Substitutions in a minibinder against a Gp4 primase/helicase domain protein

The target is the DNA primase/helicase Gp4 N-terminal Bacteriophage T7-like domain-containing protein from Enterobacteriaceae.

Target sequence: MSLIAEIQTAASGKWPAVLRALGVDVPEKQAHIPCPVCGGKDRFHWKHDDVGSSYCRGCNKWRDGLQLARDCGHDIRDIAHCAGIKPVKKKNAWQGEGLEISEPTRSVLDAKRLNMENRRIIREREELRKDCLEAALLWREYENGRPFEETRRLYGLHRQL

Starting binder sequence: MTAREKRLFLRHFRRLVRQHNRDMAEVRARPDVFSPEEAREMLRSRDVDRQMMRRMIAAVRAR

All structures and binding effects described here are computed predictions rather than measurements.

The first mutant, H12Y/H20N in binder helix 1, is predicted to boost binding. H12 lies against target L157 and L161 and hydrogen-bonds to Q160, whereas Y12 keeps L161 and reaches A135 and L138. Binder position 20 touches target L128 either way. The larger ring probably covers the hydrophobic patch better, though neither substitution is tested alone. This mutant becomes the template, the design on which further substitutions are made.

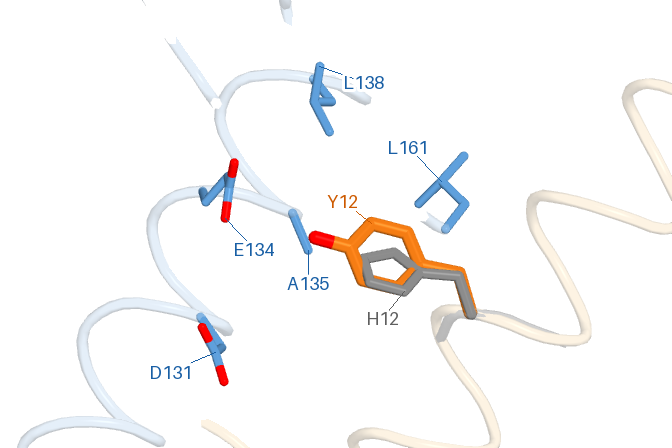
H12Y near target A135, L138 and L161, with the old binder laid onto the new pose, the old side chain gray, the new one orange and target residues blue. Each close-up shows one of several predicted models, with close polar atoms joined by dashes; only those that persist from model to model count as bonds in the text.

L8E, in helix 1, is predicted to diminish binding. L8 has no persistent partner in the template, while E8 meets target F148 and L161 and forms a salt bridge with R152. However, binder Y12 loses target L161. A carboxylate beside nonpolar groups may cost more than the salt bridge returns, and L8 stays.

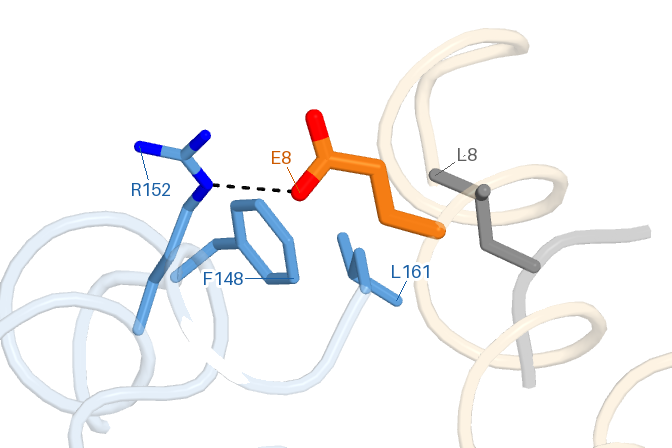
L8E with target F148, R152 and L161.

With S45Y, in helix 2, predicted binding is weaker. Serine and tyrosine both only graze target R125, so the local contacts do not explain the result. Elsewhere, binder E38 loses its links to target K41 and R43. The template keeps S45.

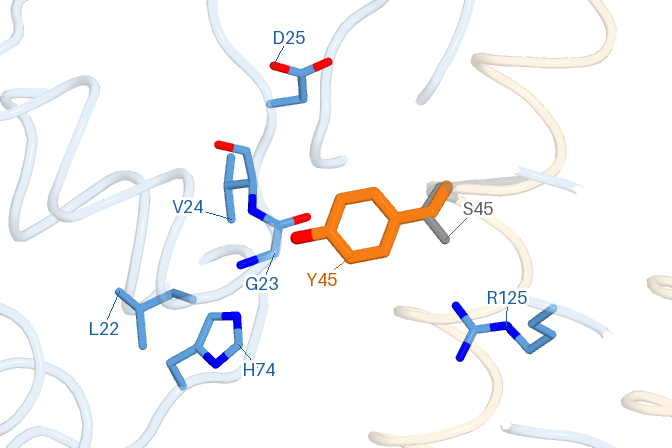
S45Y with target V24, D25, H74 and R125, the old binder laid onto the new pose.

E5A/F9A, in helix 1, is predicted to destabilize the complex. A5 still touches target Y142 but lacks the hydrogen bond that E5 makes to it. F9 nestles among target W139, Y142 and F148, while A9 reaches only W139. Methyl groups probably leave this aromatic cluster underfilled, although the two effects cannot be separated. Neither substitution is kept.

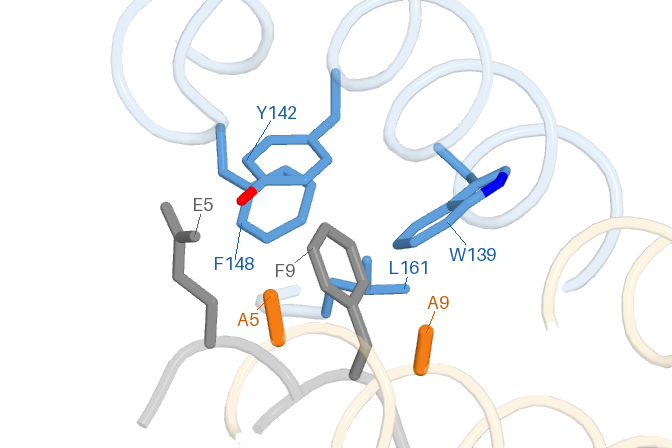
E5A/F9A with target W139, Y142, F148 and L161.

M1L/R46E is predicted to be neutral. At the binder's N-terminus, leucine keeps methionine's contact with target Y142 but loses W139. In helix 2, R46 touches target L128 and sits near the positive R125 and R129. E46 removes that repulsion and rests against R125 instead of L128. Better electrostatics may be offset by lost packing, and the template is unchanged.

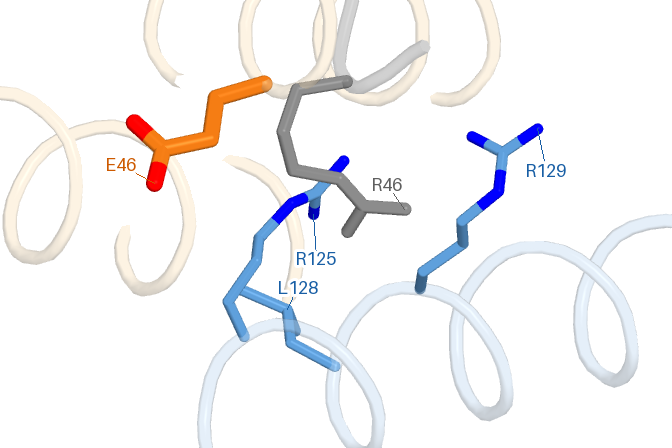
R46E with target R125, L128 and R129.

E5N/D23E, in helix 1, is expected to be a much weaker binder. N5 touches target F148 but gives up the packing and hydrogen bond of E5 with target Y142. D23 forms a salt bridge with target R125, whereas the longer E23 lies on target L128, near the negative E124. Either change could be costly, and both are dropped.

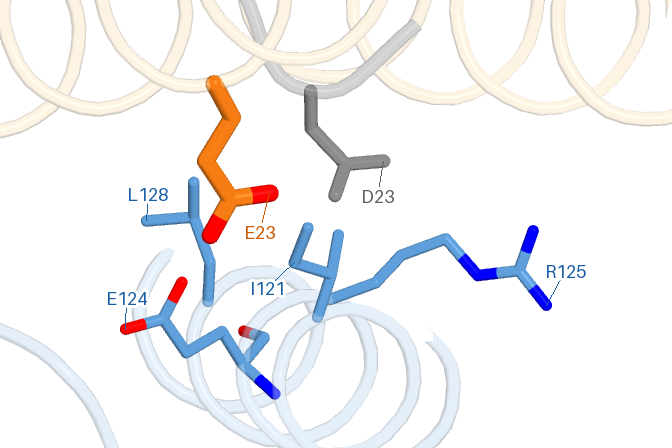
D23E with target I121, E124, R125 and L128.

Y12A/R30N is predicted to be deleterious. A12 retains target L161 but cannot span to A135 and L138 as tyrosine does. In the loop between the binder's helices, N30 loses the salt bridge from R30 to target E117. The result fits a need for a large ring at position 12, though the lost charge pair may also matter. Y12 and R30 remain.

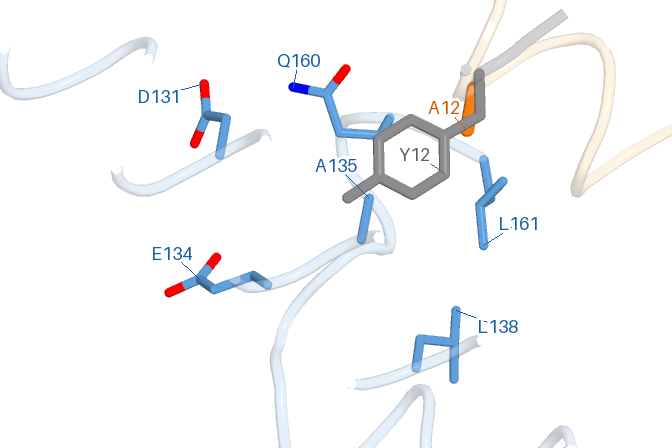
Y12A with target A135, L138, Q160 and L161.

F34Y, in the same loop, is predicted to diminish binding. F34 sits against target G40 and I121. Tyrosine instead contacts and hydrogen-bonds to target R125, and binder E26 also loses target I121. The hydroxyl seems to draw the ring away from a favorable nonpolar seat, so F34 is retained.

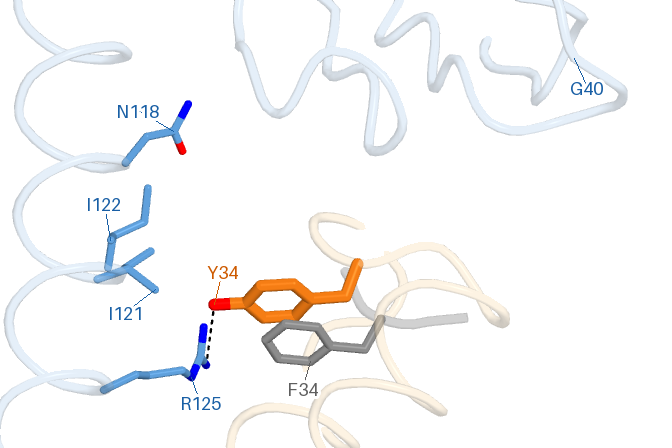
F34Y with target G40, N118, I121, I122 and R125.

For R15Y/M53S, predicted binding is far weaker. In the template, R15 in helix 1 only brushes target Q160 and L161, while M53 in helix 2 covers target C132 and A135. The mutant cannot be placed reliably on the target, so its contacts are unknown. Losing methionine's hydrophobic bulk is a plausible cause, but this pair does not isolate it. The mutant is discarded.

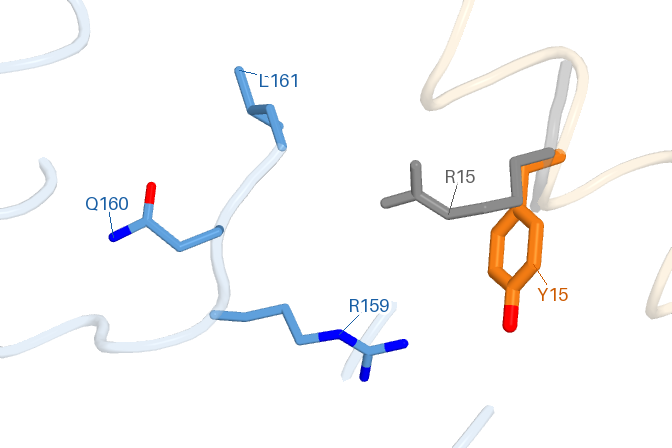
R15Y with target R159, Q160 and L161, the mutant laid onto the template's pose.

R46Y is predicted to stabilize the complex. Tyrosine removes the positive charge near target R125 and R129, preserves the contact with L128 and also lies against R125. Binder R15 gains a hydrogen bond to target Q160, and binder V33 now touches target E117. Glutamate also removes the repulsion, yet gives no predicted gain alongside M1L, so the ring's broader packing probably contributes. This mutant becomes the template.

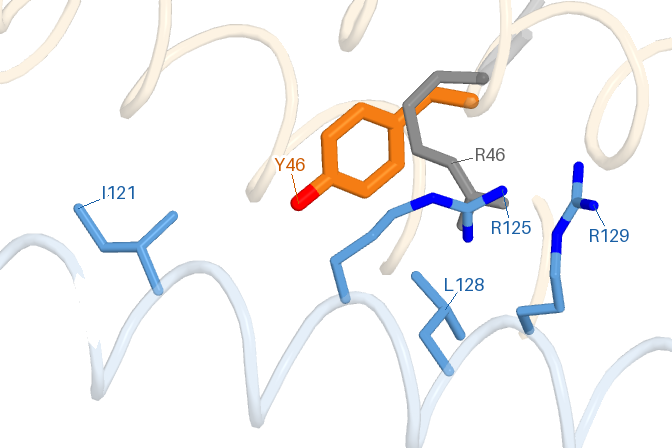
R46Y with target I121, R125, L128 and R129.

D23I/F34Q is expected to be a weaker binder than the new template. Position 23 trades a glancing contact with target L128 for packing against E124. F34, which now rests on target N118, I121 and I122, gives way to a glutamine with no lasting partner, and the neighboring binder residues D32 and V33 lose target L114 and E117, respectively. The loop appears to loosen without a hydrophobic anchor, though I23 may share the blame. Neither is adopted.

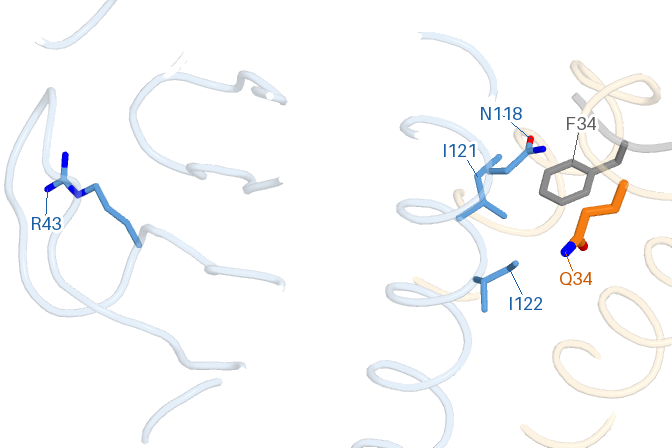
F34Q with target R43, N118, I121 and I122.

M53K is predicted to destabilize the complex severely. No trustworthy bound arrangement emerges, so the lysine's contacts cannot be described. Methionine covers the small, nonpolar target residues C132 and A135, where burying a charge is likely to be costly. This single substitution also makes M53S the likelier culprit in R15Y/M53S. M53 stays.

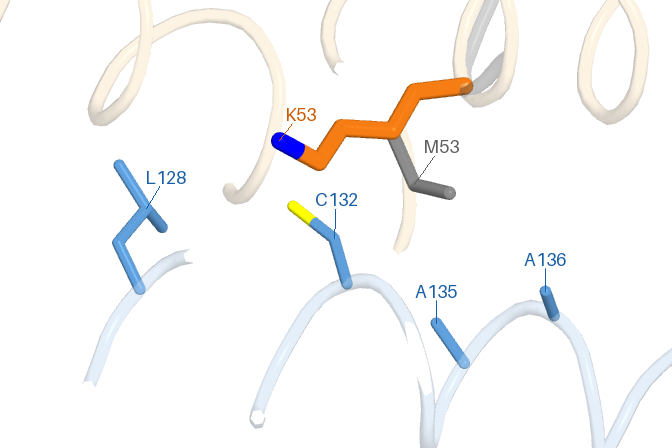
M53K with target L128, C132, A135 and A136, the mutant laid onto the template's pose.

With F34L, predicted binding is about the same. Leucine only skims target N118 and I121 and no longer reaches I122, while binder M42 picks up a contact with target I121. Taken with the tyrosine and glutamine mutants, this suggests that nonpolar character matters more here than an aromatic ring. The template keeps F34.

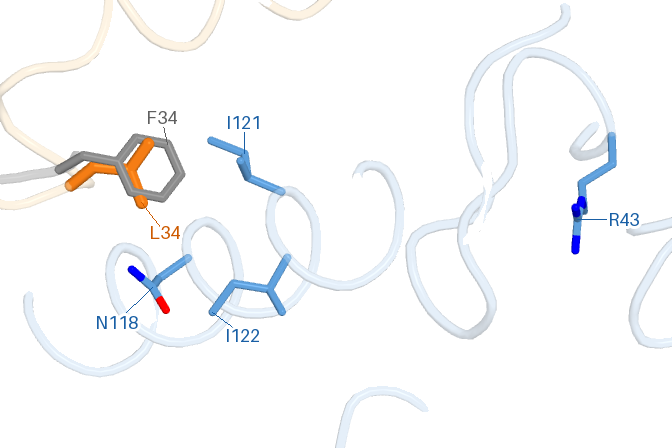
F34L with target R43, N118, I121 and I122.

M52F/M56E, in helix 2, is predicted to diminish binding sharply. M52 touches target C132 and A136, but F52 holds only A136. M56 spreads over target A135, A136 and W139, all of which E56 abandons for a salt bridge with target R140. The charge pair apparently cannot replace the hydrophobic cover, although each substitution's share is unknown. Both methionines are retained.

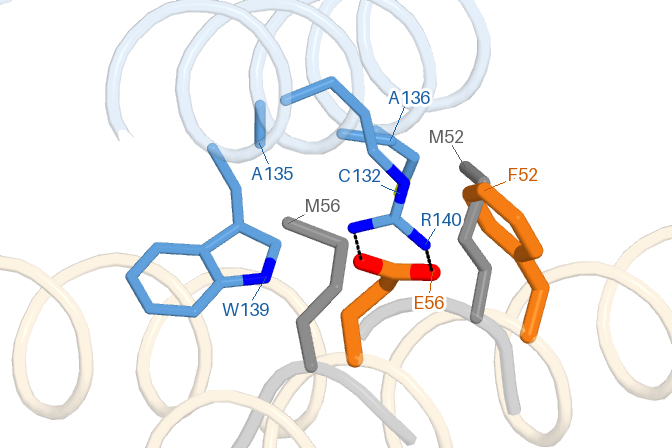
M52F/M56E with target C132, A135, A136, W139 and R140.

R15K/E37Q is predicted to be neutral. Lysine preserves arginine's hydrogen bond to target Q160, and position 37 in helix 2 makes no consistent contact as either residue. Binder Y12 loses target L138 without an evident net cost. These conservative substitutions are not carried forward.

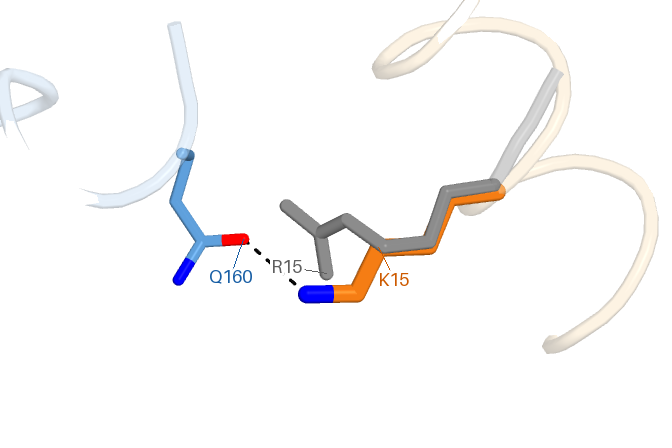
R15K with target Q160.

M1I/V60Y is predicted to be strongly deleterious. I1 keeps target Y142 and loses W139, while position 60 in helix 2 touches target W139 as either valine or tyrosine. Binder F9 also loses W139, and binder R4 loses its salt bridge to target E149. Because M1L sheds the same contact as M1I in a neutral pair, crowding by Y60 or the branched shape of I1 is a likelier cause than that loss alone. The mutant is set aside.

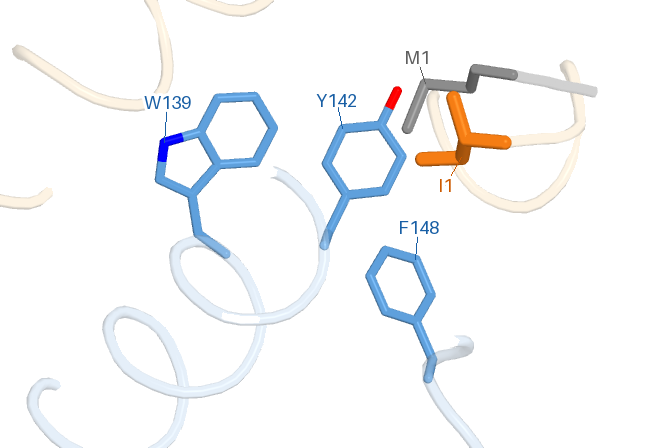
M1I with target W139, Y142 and F148.

The best design overall is H12Y/H20N/R46Y. It is expected to be a much stronger binder than the starting design, and its interface is predicted with confidence.

Final binder sequence: MTAREKRLFLRYFRRLVRQNNRDMAEVRARPDVFSPEEAREMLRSYDVDRQMMRRMIAAVRAR

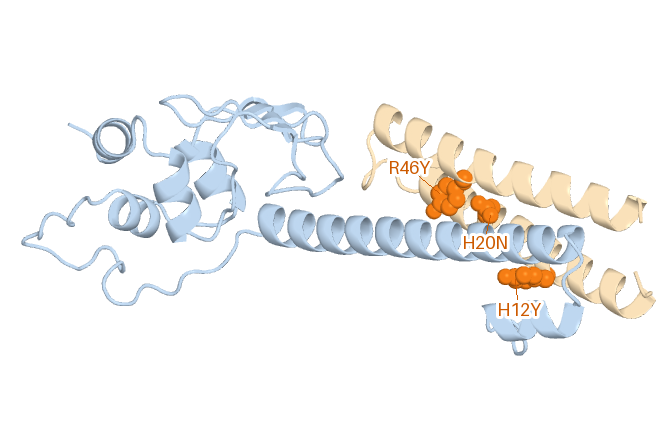
The whole final complex, with the target pale blue, the binder pale orange and the H12Y/H20N/R46Y side chains as orange spheres.

The predictions favor a binder that covers the target's nonpolar stretch of C132, A135, A136 and W139 with hydrophobic side chains, here M52, M56 and, most clearly, M53. Around target L138, Y142, F148 and L161, they favor aromatic rings at binder positions 9 and 12 and a glutamate at 5 that hydrogen-bonds to Y142, though that evidence comes from paired substitutions. They also favor tyrosine at binder position 46, against target R125 and L128, and phenylalanine or leucine at 34, beside target I121. Modelled salt bridges from binder R4, R30 and D49 to target E149, E117 and the R125 and R129 pair, respectively, accompany this packing but are not tested in isolation. Binder positions 15 and 37 appear to tolerate conservative changes.

The predictions disfavor charged or polar side chains at binder positions 8, 34, 53 and probably 56, and a bulky tyrosine at 45 and possibly 60. On this target, a new salt bridge or hydrogen bond is not expected to make up for lost hydrophobic packing.